# Editing a minibinder against Takifugu interleukin-17C-2

## The starting interface

The target is interleukin-17C-2 from Takifugu, or possibly one domain of it. Nothing here is measured: all structures and effects on binding are computational predictions.

Target sequence: MTISLGSLLLFGERPLCAGGSQCVSEDEANQRLERFHKNRPTPTFTDHQTTCEKVRQLFEDVAPQLKGEHMRQRSVSPWRYRIDHNINRSPADIAMAECLCKGCILEQKETHDYNSVSVTTHIKVLYKNPCPDDPGKYLMKHEYFKVSVGCICVEPKRSS

Starting binder: DFLKELLFASFNNPQSLLNFPAIAEHYGVLYGNKSLLKFVEKIETSPKYQKFEKDYAKGKVSPKEVKELMKYFEEELKKQ

Predicted starting complex, target first:
């Protein structure tokens, strides 16, 4: 019900309204970021200082029930989570798995007969980027973002 | 598709099967997929998985047990 020749609305030519990239205000850009990720939980982590050696020592020095509570800490290819933070992206915080060991922990020792390898996937994210020719305005761009979701223990590839 | 490929890549690898629920959980969180998170909770708390984890901690997992867990995960994954 726009009577207006509300010029912009009916003149909302396809390039401006229907899918062309359009610079928007910072407030509109931030609202779009917020709407994009509203159903995604914010990750929380406390294992920034975990290392391969620390996890290996838990295998040796602690009763099984006192080993790490999370699978990533009990795995032979253990990983920690690190938060990738970008205020100009939705979600702003993405948990990224990081393999702790180069090899695998077998029989309570790190062996290099096997490799810890990241398992990756891609998710769709939304970026807020400055407009080059319109200071104070932003373009919103969807991109695929590569995320490591854990590690597995594999044999190294052999030549011949 | 991703989880199906991951599961089949875990063939003959007890360590990968052990990690499968944790990886599937992170994947479900990334997509906000509540149905997938319920699937993860079901398999992670299942008697088959818990027995597998205990047997793995003892250093002994039979090829039959690996095959049975693979089949169980595959069947549950096909449901959703």
């Amino acid at each position: 019900m726009t009577i207006s020749l509300g010029s912009l609305l009916l003149f909302g030519e396809r390039p401006l309204c229907a899918g062309g990239s359009q610079c928007v205000s910072e407030d509109e850009a931030n609202q779009r970021l917020e709407r994009f990720h509203k159903n995604r939980p914010t990750p929380t982590f406390t294992d920034h200082q975990t290392t391969c050696e620390k996890v290996r020592q838990l295998f040796e020095d602690v009763a099984p029930q006192l080993k790490g509570e999370h699978m990533r800490q009990r795995s032979v290819s253990p990983w920690r989570y690190r938060i990738d933070h970008n205020i100009n992206r939705s979600p702003a915080d993405i948990a990224m798995a990081e393999c702790l060991c180069k090899g695998c922990i077998l029989e309570q020792k790190e062996t290099h007969d096997y490799n810890s390898v990241s398992v990756t996937t891609h998710i769709k994210v939304l970026y807020k980027n400055p407009c080059p020719d319109d200071p104070g305005k932003y373009l919103m761009k969807h991109e695929y973002f590569k995320v490591s979701v854990g590690c597995i223990c594999v044999e190294p590839k052999r030549s011949s | 598709d991703f989880l199906k490929e991951l599961l089949f890549a875990s063939f003959n690898n007890p360590q990968s099967l052990l990690n499968f629920p944790a990886i599937a959980e992170h994947y479900g969180v990334l997509y906000g997929n509540k149905s997938l998170l319920k699937f993860v909770e079901k398999i992670e708390t299942s008697p088959k998985y818990q027995k597998f984890e205990k047997d793995y901690a003892k250093g002994k997992v039979s090829p039959k047990e690996v095959k049975e867990l693979m089949k169980y995960f595959e069947e549950e994954l096909k449901k959703q």

The helical, 80-residue binder lays helix 2 along the target's strands. From that helix, N19 hydrogen-bonds to target S75, S77 and the C151 backbone, H26 sits against target Y81, A95 and V149, and Y31 meets target I123. F2 in helix 1 covers target V119, T121 and V149, while E53 in helix 4 forms a salt bridge with target R74. Each variant is compared with the parent sequence, the best design up to that point.

## Helix 2 and its flanking helices

N19Y with H26M gives a large predicted loss. The edits replace the polar side chains that hydrogen-bond to the target's serines and to its Y81. The variant has no reliable pose, so a disrupted polar fit is only an inference, and neither edit can be singled out.

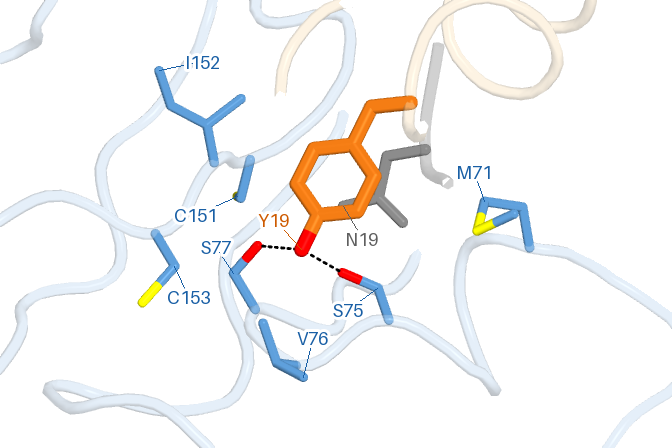
N19Y near target S75, S77 and C151, with the old side chain gray, the new one orange and target residues blue. These views use one predicted model apiece and draw its polar contacts as dashes; the discussion ignores those that don't recur across predictions.

Q15R, L18V and E53D together leave the prediction essentially unchanged. In helix 2, R15 keeps target V76 but gives up C153, and V18, like the leucine, only grazes the target. The shorter D53 still pairs with target R74. Binder F11 picks up target I152, but the parent sequence stays.

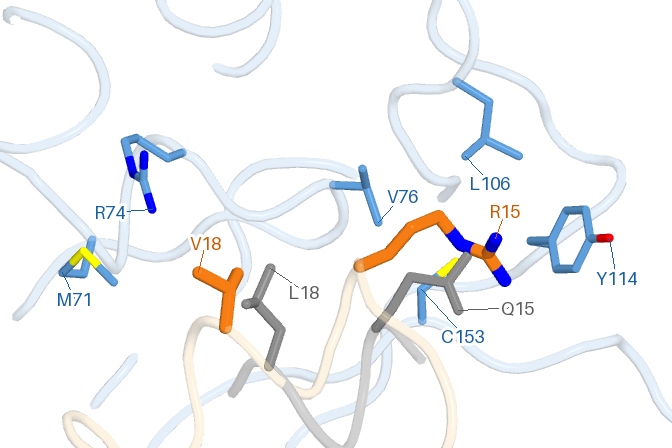
Q15R and L18V with target M71, R74, V76 and C153.

For L6I with Y27P, the predicted effect is strongly negative. In the parent sequence, L6 of helix 1 brushes target V119 and Y27 rests on target T121; the variant cannot be placed confidently. Proline lacks a backbone NH and may distort helix 2, though its effect is not isolated.

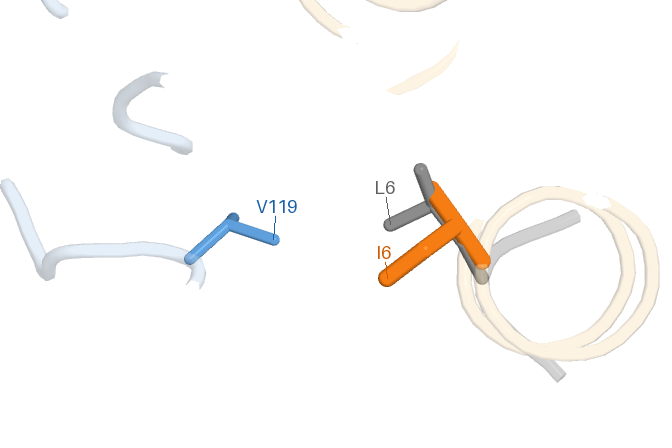
L6I beside target V119.

H26Y with E53M produces a predicted loss. The larger Y26 still lies against target Y81, A95 and V149 and bonds to the A95 backbone, but the hydrogen bonds to Y81 and the V149 backbone disappear. Uncharged M53 leaves target R74. The pose shifts, taking binder F2 off target V149 and L30 off target V147, perhaps because tyrosine fits the histidine's site poorly.

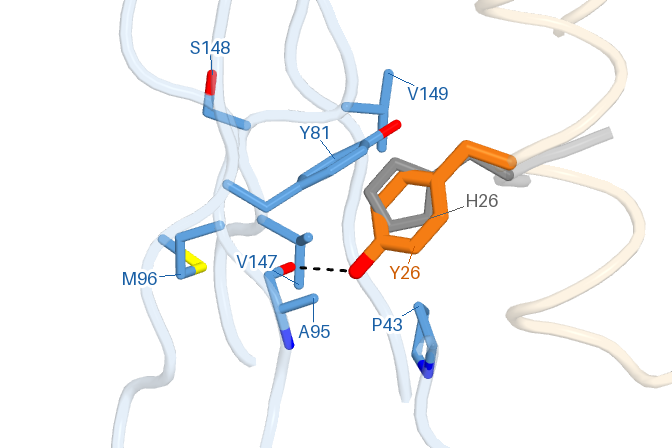
H26Y among target Y81, A95 and V149.

S16N, Y31Q and V40A bring a predicted gain and enter the parent sequence. Where S16 only skimmed target I152, N16 packs against I152 and C153 and hydrogen-bonds to the C153 backbone. Q31 gives up the tyrosine's packing on target I123 and its bond to the H122 backbone, and position 40 in helix 3 has no stable contact either way. The longer reach of N16 is a plausible source of the gain, but the edits share the credit.

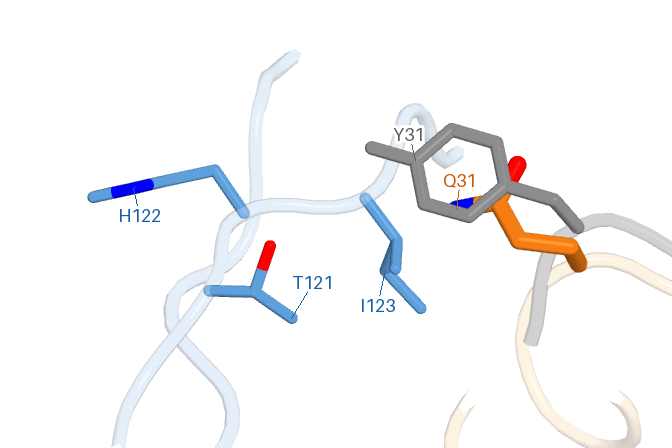
Y31Q alongside target T121, H122 and I123.

With F2L and Y27L, the predicted effect is neutral, and neither is kept. L2 retains target V119 but no longer reaches T121 or V149, while L27 takes over the tyrosine's contact with target T121. Aromatic rings appear dispensable on this patch when other hydrophobic groups replace them.

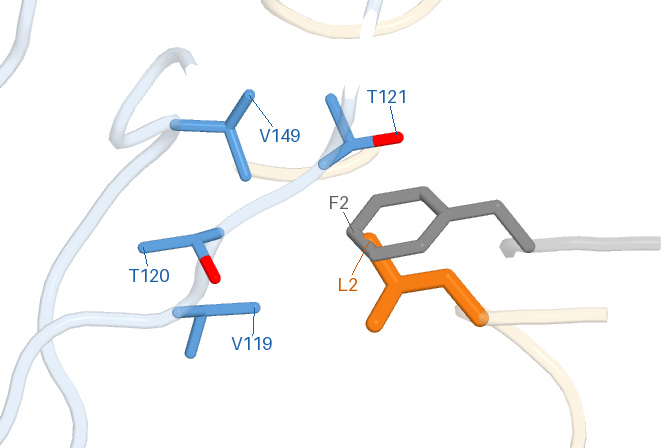
F2L against target V119, T121 and V149.

Combining L6D, N19Y and E44D leads to a large predicted loss. D6 puts a charge where leucine now packs on target V119, Y19 brings a bulky ring to the serine site, and D44 shortens a helix 3 side chain near target M71 and R74. As in the earlier N19Y variant, no dependable pose emerges, which casts suspicion on the tyrosine without proving it responsible.

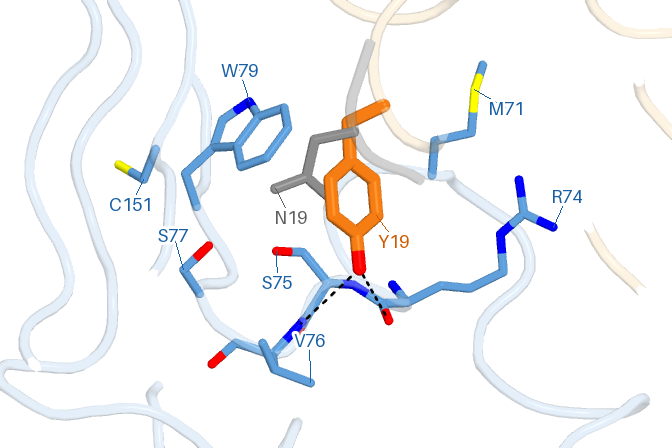
N19Y near target S75, S77, W79 and C151.

## Helix 4 and the face of helix 2

The predicted effect of K48E with A57Q is positive, and both are carried forward. Neither helix 4 position touches the target consistently before or after the edit. The binder becomes more negatively charged, but the contacts do not explain the gain.

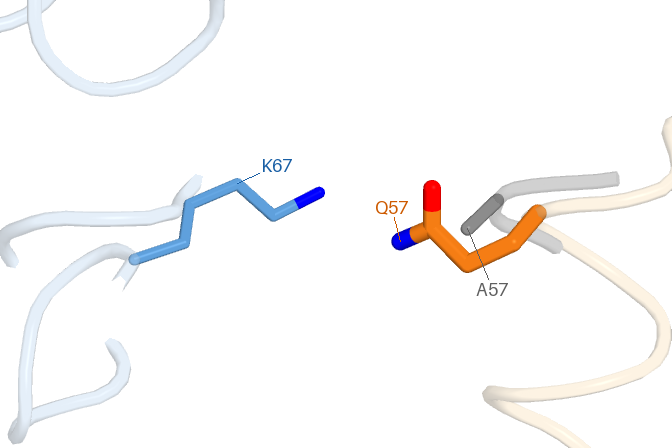
A57Q with target K67.

N16S, H26N and Q31K result in a large predicted loss. S16 keeps target I152 but loses the bond to the C153 backbone. The smaller N26 holds target Y81 and V149 while losing both packing and hydrogen bonding at A95, and K31 remains peripheral. Binder V29 and L37 gain contacts with target P43 and P41, respectively, which apparently cannot offset the weaker attachment to the strands.

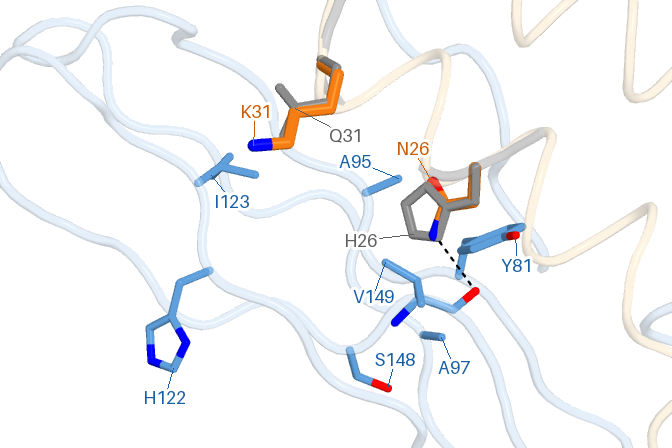
H26N and Q31K with target Y81, A95, H122, I123 and V149.

E53H alone yields a predicted gain and joins the parent sequence. The salt bridge to target R74 gives way to a glancing contact, so that pairing is not required. Elsewhere, binder Q15 moves from target V76 to Y114 and bonds to the C153 backbone, L18 trades target M71 for V76, and L6 leaves target V119. The benefit may come from this resettling of helix 2.

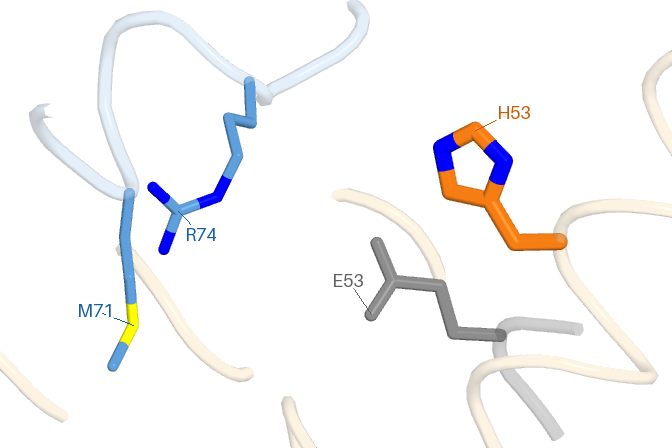
E53H near target M71 and R74.

A22G with F73M makes no appreciable predicted difference and is not retained. Removing the methyl group at position 22 in helix 2 loosens its packing on target M71 and W79, while position 73 in helix 5 stays off the interface. Binder H53 gains a bond to the target R74 backbone, possibly compensating.

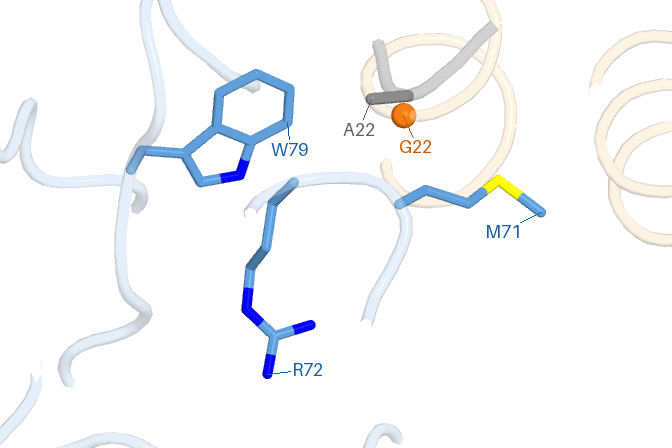
A22G facing target M71, R72 and W79.

A predicted loss follows N19S, T45N and K78A. N19 bonds to target S77 in the parent sequence, and S19 reaches both S75 and S77. Positions 45 and 78, in helices 3 and 5, make no lasting target contact. Binder A40 loses a contact it had acquired with target M71, but the cause of the loss remains unclear.

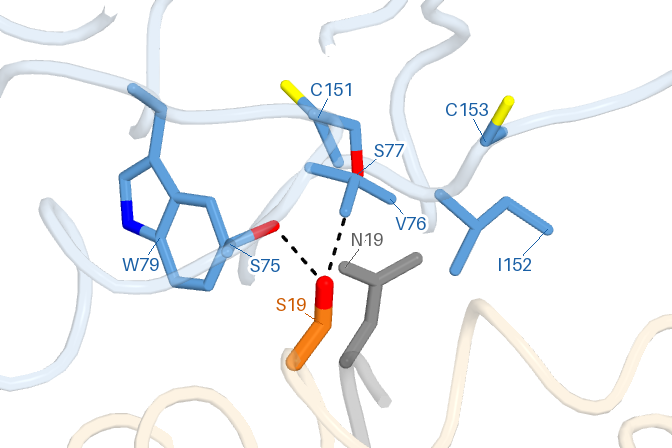
N19S beside target S75, S77 and W79.

## Around target M71, R74 and C153

For E25K, the predicted effect is negative. E25 in helix 2 packs against target M71, whereas K25 finds no steady partner. Binder A22 and A40 also lose M71, and L30 loses target V149, despite new contacts elsewhere. The positive charge may be unwelcome near target R72 and R74, although the glutamate shows no salt bridge to either.

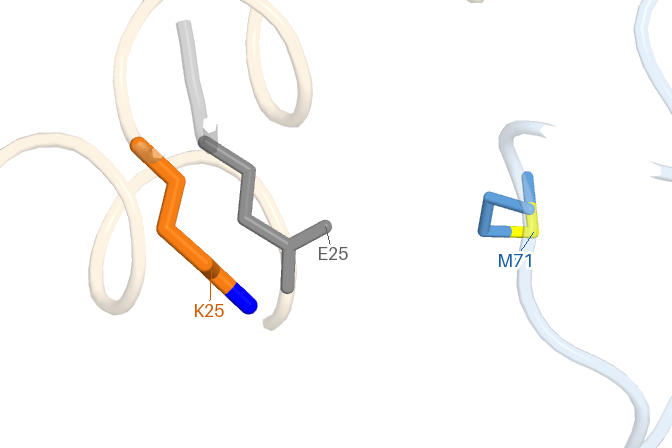
E25K next to target M71.

E44S is neutral in the prediction, so the parent sequence stands. Serine keeps the packing on target M71 but drops the salt bridge that E44 now makes with target R74. Binder N19 regains its bond to the target C151 backbone, and again an ion pair with R74 seems expendable.

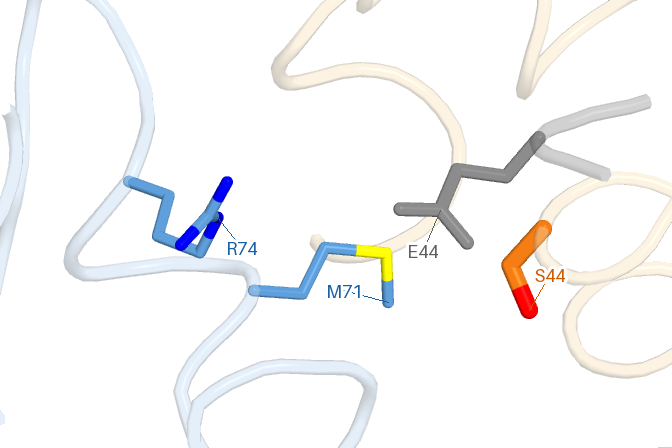
E44S with target M71 and R74.

N16Q, A22F and G32L cause a large predicted loss. The longer Q16 keeps target I152 but loses C153. F22 only skims target W79 and Y81, where alanine nestled against M71 and W79, and loop residue 32 exchanges a faint contact with target N39 for one with H37. The pose shifts and binder Q15 loses target Y114 and its C153 backbone bond, suggesting that the phenyl ring is too bulky for this spot.

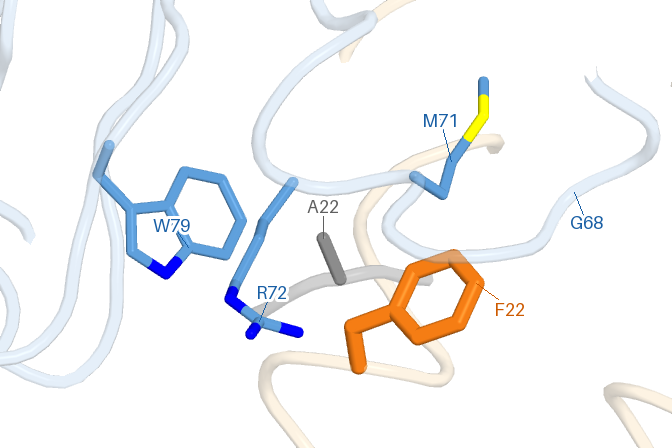
A22F among target M71, R72 and W79.

Q15E gives a predicted loss. Q15 packs on target Y114 and C153 and bonds to the C153 backbone, while E15 keeps only a new contact with target V76. Binder L18, E25 and L30 also lose packing. Glutamate matches glutamine in size but lacks its hydrogen-bond donor, which may explain the result; arginine, tolerated in an earlier combination, can donate.

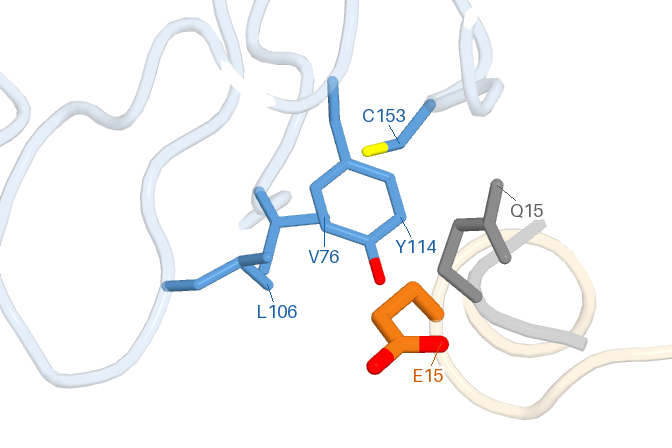
Q15E near target V76, Y114 and C153.

## What the target asks of a binder

The best design carries S16N, Y31Q, V40A, K48E, E53H and A57Q, for a large predicted gain over the start. Its interface is confidently modelled, with Q57 now bonding to the target E107 backbone.

Final binder: DFLKELLFASFNNPQNLLNFPAIAEHYGVLQGNKSLLKFAEKIETSPEYQKFHKDYQKGKVSPKEVKELMKYFEEELKKQ

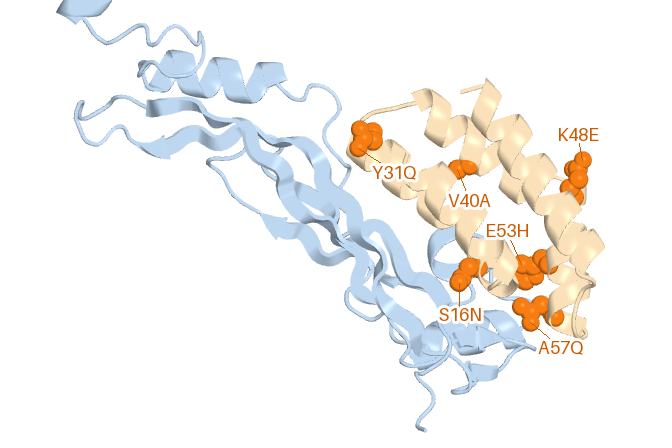
The final complex, with the target pale blue, the binder pale orange and side chains that differ from the start as orange spheres.

The predictions favor an unbroken helix 2 with neutral amides at binder positions 15 and 16, both bonding to the target C153 backbone. They favor asparagine at 19 beside target S77, a small residue at 22 against target M71 and W79, glutamate over lysine at 25, and histidine at 26, where it bonds to the target A95 and V149 backbones. Hydrophobic side chains at 2, 27 and 30 cover the target's strand surface from V119 to I123 and at V147 and V149. Salt bridges to target R74 look optional, and histidine is preferred to glutamate at 53.

The clearest edits to avoid are Q15E and E25K, each a predicted loss on its own. Bulky rings at 19 or 22, proline at 27 and replacements of H26 also look unfavorable, though that evidence comes only from combined edits.